How can a small helical protein grip a surface where greasy side chains lie among polar and charged ones? Burying the former is favorable, but stripping water from the latter has a cost. That is the problem posed by this site, made of strands and loops, on a cupin type-2 domain-containing protein from Candidatus Jettenia.

Target sequence: MGKINVKEQIEFSKEKYVSKILFDSDKARVVLFCLEKGQEVPLHTVKPQVIMLVISGKGSFTVGDKIYKVKPDSVAICESMEAHGMKADEQMVVLASIVPRP

Starting minibinder: DLLRLLRERSDRLSDREQFEILRAARRQYERQGLSPIAAAQAVARSLYREVGPERFLRIREALGRYIRRSDTYDPEAEQLYYTMEMYYEEQQ

The predicted pose of the binder on its target:
Amino acid sequence: MGKINVKEQIEFSKEKYVSKILFDSDKARVVLFCLEKGQEVPLHTVKPQVIMLVISGKGSFTVGDKIYKVKPDSVAICESMEAHGMKADEQMVVLASIVPRP
Amino acid sequence: DLLRLLRERSDRLSDREQFEILRAARRQYERQGLSPIAAAQAVARSLYREVGPERFLRIREALGRYIRRSDTYDPEAEQLYYTMEMYYEEQQ
């Protein structure tokens, strides 16, 4: 599988955010998050680095002890074991790449 | 005690059941006032003490299998998996 059209994968739920694992290997994982207004992916930590890109919508990313307002094309980089989470201020789609550290 | 169940039964529990016990233990710490991150750290510390390093790693491996088999991203499972790894490394 060499290409994925993100628009075709977008799905929302009124109960909670939707996550879809688009790609998963021992070297990288790519996850799509689809949030309705007010939904959150809660604050957590992981050892891999996480790169988060806003595809559409607006909201905030928490990275460490800072909160960043985000919009389409915003990119946030979370280091190993750095706390991170997201909240949608309006319907928001986020693509996350989770990559092993060397 | 929830973590004692893992000491007594982890070899008879499914990967999902083991995660559910870990999650319940974490949420118990949260109800005591710990942040989600601190609660995960407390679970790792308490589990290591309860089951020792070899069983601790096997329980983490079960959590890893649970994560890999899921079609969705579960931040509670991810956090426990890596918090347990970091704790184990610190004990070496």

All structures and binding effects here are computed, not measured. Each round mutates the template, the best binder so far, and is judged against it.

## Round 1: E78I+E85M

What would you expect E78I+E85M to do to binding, if anything? Weaken it greatly, by prediction. In the template, these helix 5 glutamates form salt bridges, E78 with target R29 and E85 with target K47. Hydrocarbon and thioether side chains cannot answer those charges, which may be why the variant finds no reliable pose.

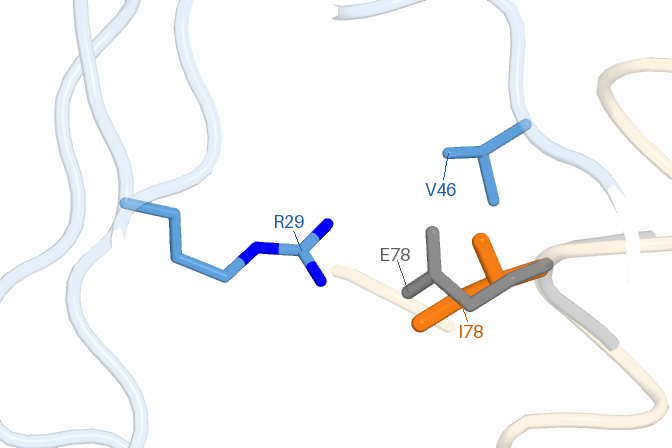
E78I near target R29 and V46, with the variant laid onto the earlier pose (old side chain gray, new orange, target residues blue). Here and below, any dashes link polar atoms that lie close in one sampled model; a bond that most other predictions lack is treated as absent in the text.

## Round 2: I67R+Y73R

Is I67R+Y73R a gain, a loss, or neutral? A large predicted loss. The binder's loop residue Y73 rests against target V31, F33, H44 and I98, while I67 in helix 4 grazes target R29. The variant has no dependable placement, plausibly because it brings positive charge to both a greasy patch and an arginine.

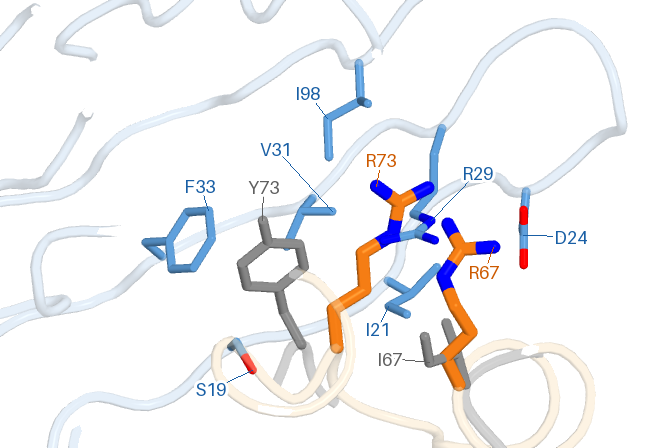
Y73R and I67R laid onto the earlier pose, with target R29, V31, F33 and I98.

## Round 3: E85W+M86I

Is binding lost with E85W+M86I? No, it is predicted to be preserved. W85 still lies against target K47, and I86 meets both K47 and target M81. Binder positions 85 and 89 lose their salt bridges to K47, but nonpolar contact with the lysine's long stem may compensate. The template stays.

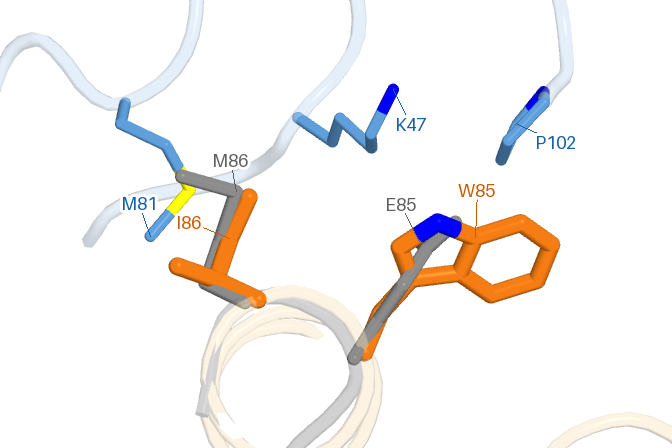
M86I and E85W beside target K47 and M81.

## Round 4: Y73L+P75T

How would you expect Y73L+P75T to affect binding? It probably weakens it severely. The template's Y73 hydrogen-bonds to target H44, and its P75, in helix 5, sits against target P42 and H44. Leucine lacks tyrosine's ring and hydroxyl, and threonine is more polar than proline. Either could explain why no credible complex emerges.

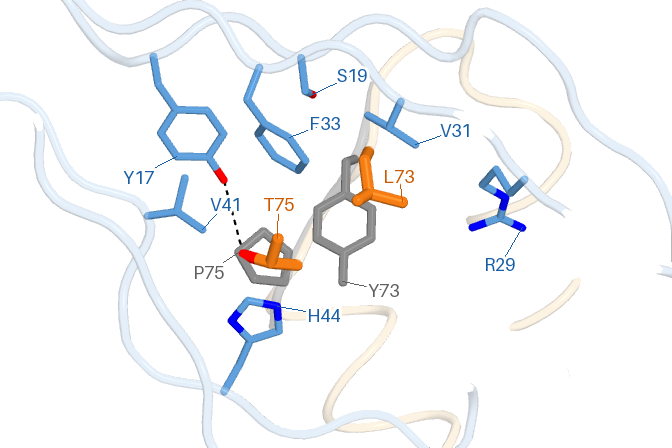
Y73L and P75T among target Y17, V31, F33 and H44.

## Round 5: P36N+P75V

Would you label P36N+P75V a gain, a loss, or neutral? A predicted gain, and it becomes the template. In helix 3, P36 has no steady partner, whereas N36 hydrogen-bonds to the backbone of target L43. V75 keeps target H44 but leaves P42. Binder I37 adds target L43 and H44, and binder Y73 trades H44 for target R29. The fit shifts at several points, so neither mutation can take sole credit.

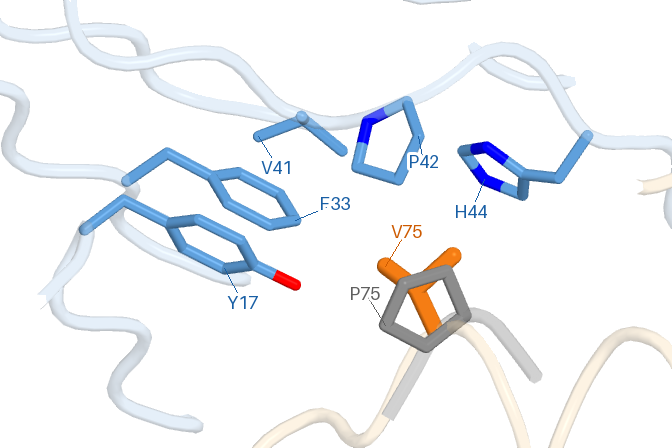
P75V with target Y17, F33, V41, P42 and H44.

## Round 6: I67Y+Y82F

Does I67Y+Y82F cost binding? Yes, predicted binding falls steeply, and the pose becomes uncertain. Y82 in helix 5 covers target V46, K47 and P48, and phenylalanine removes only its hydroxyl. That group may matter, or a bulky Y67 may crowd the space near target R29.

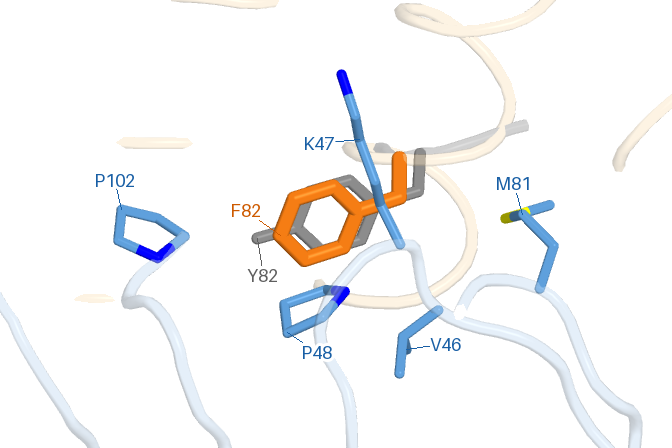
Y82F beside target V46, K47 and P48.

## Round 7: I37L+Q79T

What should I37L+Q79T do to binding strength? Probably reduce it sharply. I37 contacts target L43, H44 and T45, but L37 holds only T45. In helix 5, Q79 leans on target H44, while the shorter T79 just brushes H44 and T45. Binder Y73 regains its hydrogen bond to H44, apparently too little to offset the looser fit.

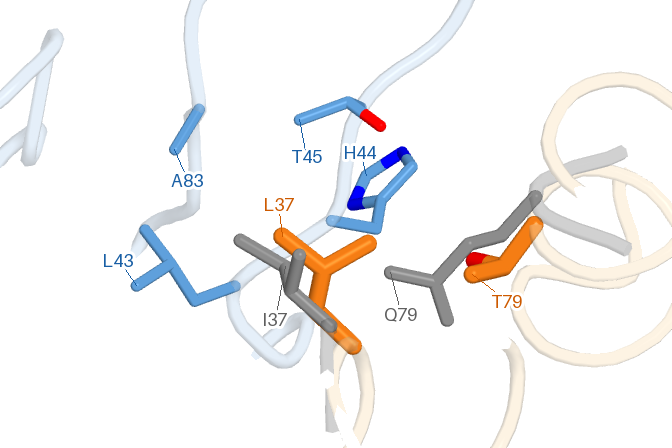
I37L and Q79T around target L43, H44 and T45.

## Round 8: Q79I+M86F

Does Q79I+M86F count as a gain, a loss, or neutral? A large computed loss, with no trustworthy pose. The template sets Q79 against target H44 and M86 against target M81. Isoleucine branches close to the backbone, as threonine does, and may suit position 79 poorly, though F86 could also contribute.

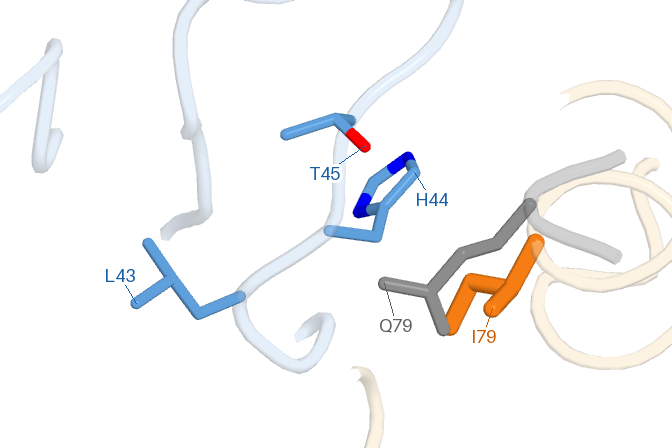
Q79I near target L43, H44 and T45.

## Round 9: I37L+D71A

Is binding lost with I37L+D71A? Yes, it is predicted to decline. Binder loop position 71 keeps its hydrogen bond to target I21, which involves only the backbones. L37 gives up target L43 and H44 and scarcely reaches T45. This second retreat by leucine suggests that shape matters here as well as greasiness.

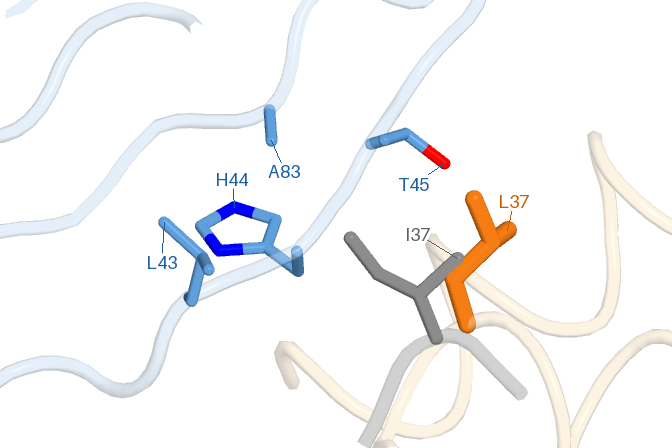
I37L with target L43, H44, T45 and A83.

## Round 10: N36K+E78S

What effect would you expect from N36K+E78S? Probably weaker binding. K36 lies against target P42 instead of hydrogen-bonding to L43. S78, short and uncharged, drops the salt bridge to target R29 and only skims V46. Two polar links go at once, and either may be responsible.

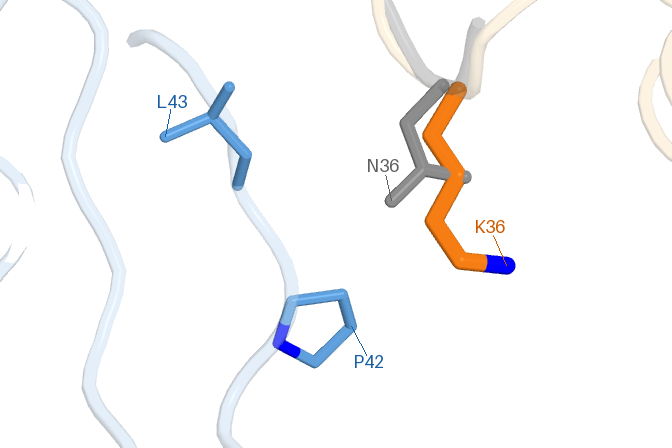
N36K beside target P42 and L43.

## Round 11: Q79H

Is Q79H a gain, a loss, or neutral? A predicted gain, carried forward as the template. Glutamine rests on target H44, whereas histidine covers both H44 and T45 and hydrogen-bonds to T45. Binder V75 also gains target F33. The improvement belongs to this single mutation, perhaps through its flat ring or its new bond.

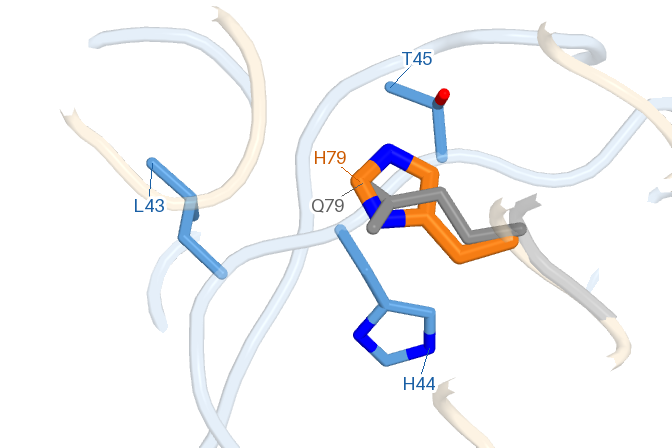
Q79H against target L43, H44 and T45.

## Round 12: H79F

Does H79F sacrifice binding? No, it holds in the prediction, and the template stays. Phenylalanine covers target H44 and T45 without the hydrogen bond, although binder I37 loses H44. The ring therefore seems more important than the bond.

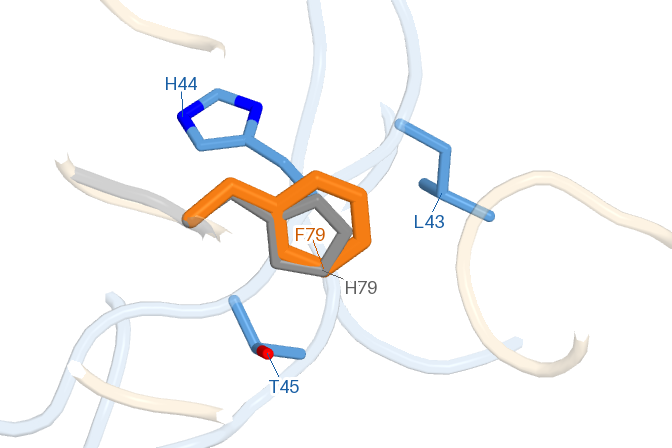
H79F alongside target H44 and T45.

## Round 13: N36P+M86F

What, if anything, should N36P+M86F do to binding? Probably nothing, so it is not adopted. P36 forfeits the hydrogen bond to target L43, F86 keeps target M81, and binder I37 exchanges target H44 for A83. In hindsight, this hints that V75 matters more in round 5, and that Q79I is the likelier problem in round 8.

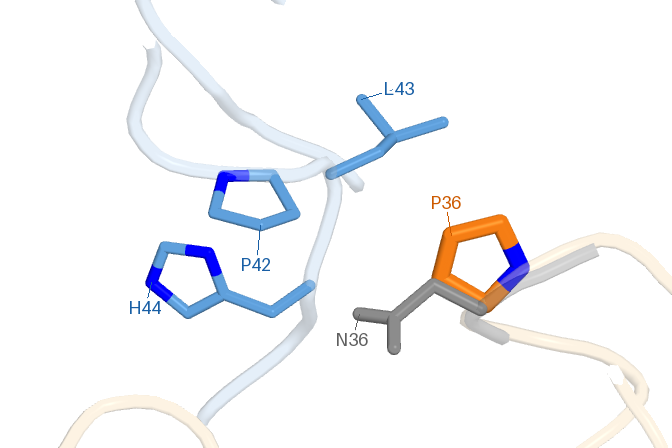
N36P near target P42, L43 and H44.

## Round 14: I37V+E85K

How would you classify I37V+E85K: gain, loss, or neutral? A large predicted loss, with no convincing docked arrangement. Valine shortens the side chain that meets target L43 and H44, while K85 puts a positive charge where a glutamate pairs with target K47. Lost contact and repulsion are both plausible causes.

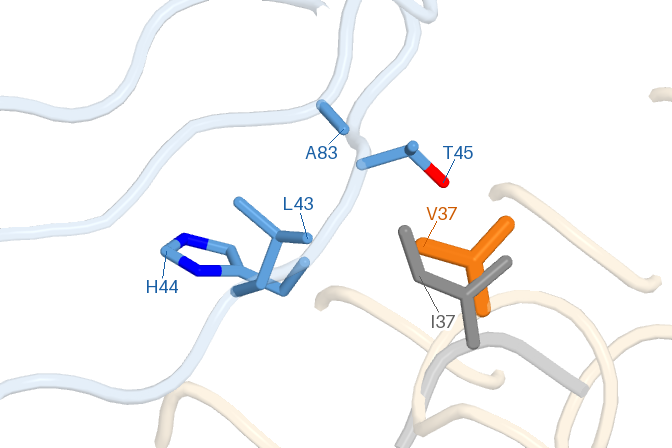
I37V with target L43, H44, T45 and A83.

## Round 15: Y73V+V75L

Is binding lost with Y73V+V75L? Yes, the modelled decline is drastic, and no pose is secure. In the template, Y73 spans target V31, F33 and I98, and V75 nestles among target Y17, F33, V41 and H44. Shrinking the first may leave a gap, and enlarging the second may cause crowding.

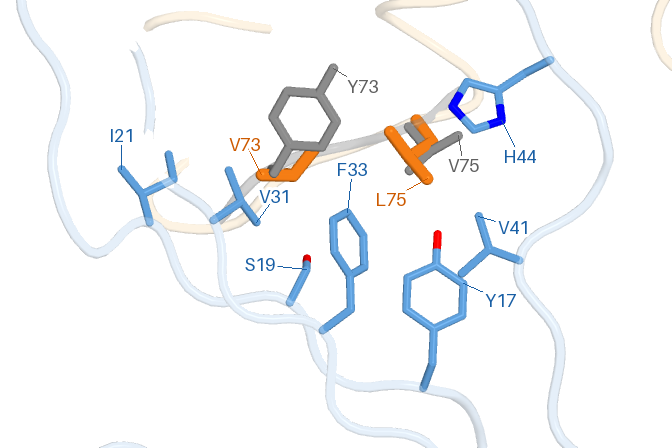
Y73V and V75L among target Y17, V31, F33, V41 and H44.

## Round 16: E30R+M86A

What do you expect of E30R+M86A? Probably stronger binding, and it becomes the template. Position 30, in helix 2, has no steady target contact before or after, and A86 retains only a glancing touch on target M81. Binder I37 gains target A83, while binder H79 loses its hydrogen bond to target T45. These contacts do not readily explain the gain.

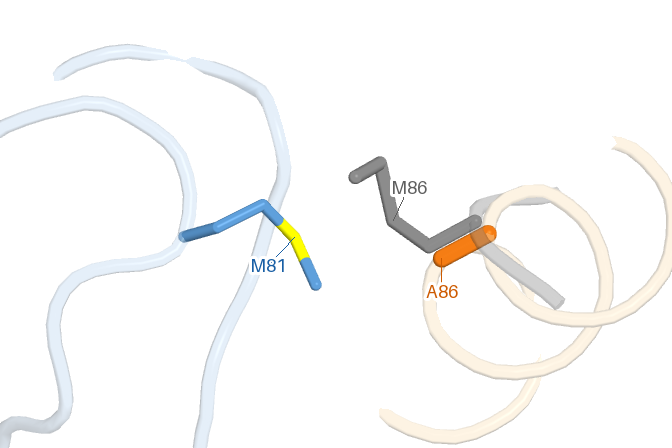
M86A beside target M81.

## Round 17: F56M+E78A

Should F56M+E78A be labelled a gain, a loss, or neutral? A predicted loss. A78 abandons the salt bridge to target R29 and merely grazes V46, though binder Y73 gains a backbone-to-backbone bond with target S19. Position 56, in helix 4, has no steady target contact. The missing charge is the likelier cause, but M56 could disturb the binder's fold.

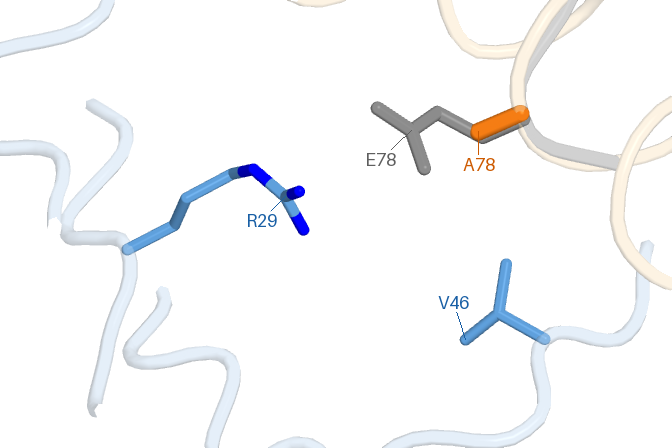
E78A near target R29 and V46.

## Round 18: E8D+T72H

Does binding suffer with E8D+T72H? No, it is predicted to be preserved. Position 8, in helix 1, makes no lasting target contact, and loop position 72 only brushes target S19 and I21 with either side chain. The template stays.

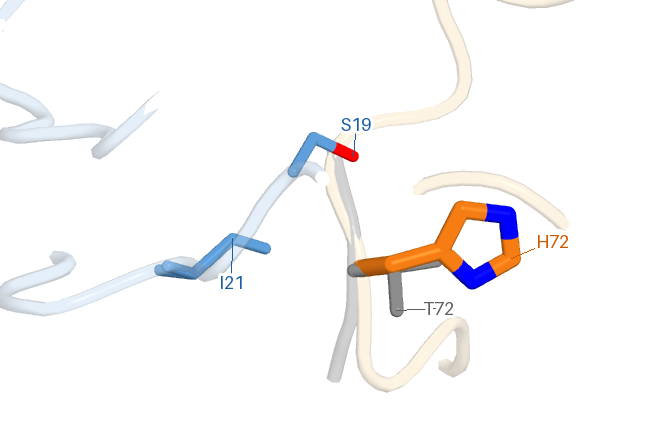
T72H beside target S19 and I21.

## What the predictions favor

The best design is the round 16 template, carrying E30R+P36N+P75V+Q79H+M86A. It has a confidently modelled interface and is predicted to bind far better than the start.

Final sequence: DLLRLLRERSDRLSDREQFEILRAARRQYRRQGLSNIAAAQAVARSLYREVGPERFLRIREALGRYIRRSDTYDVEAEHLYYTMEAYYEEQQ

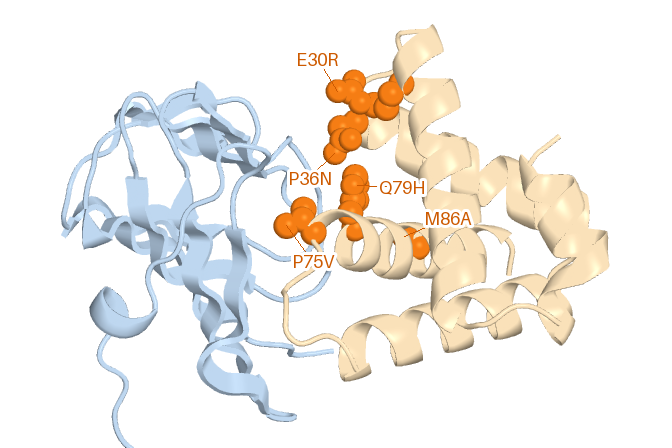
The final complex, target pale blue and binder pale orange, with side chains that differ from the start as orange spheres.

The predictions favor a closely fitted nonpolar center. Binder Y73 covers target R29, V31, F33 and I98 and hydrogen-bonds to S19 through its backbone. A compact V75 fits among target Y17, F33, V41 and H44. The target loop from L43 to P48 is met by binder I37, a ring at 79 (histidine or phenylalanine) and Y82. Among the charges, the pairing of binder E78 with target R29 looks most worth keeping. Binder E85 pairs with target K47, but that bridge and the N36 hydrogen bond appear replaceable, and position 86 tolerates both small and large nonpolar residues.

The predictions argue against replacing Y73 or E78, leucine or valine at 37, threonine or isoleucine at 79, and positive charges facing target R29 or K47. These warnings all come from paired mutations, so the blame on any one position remains an inference.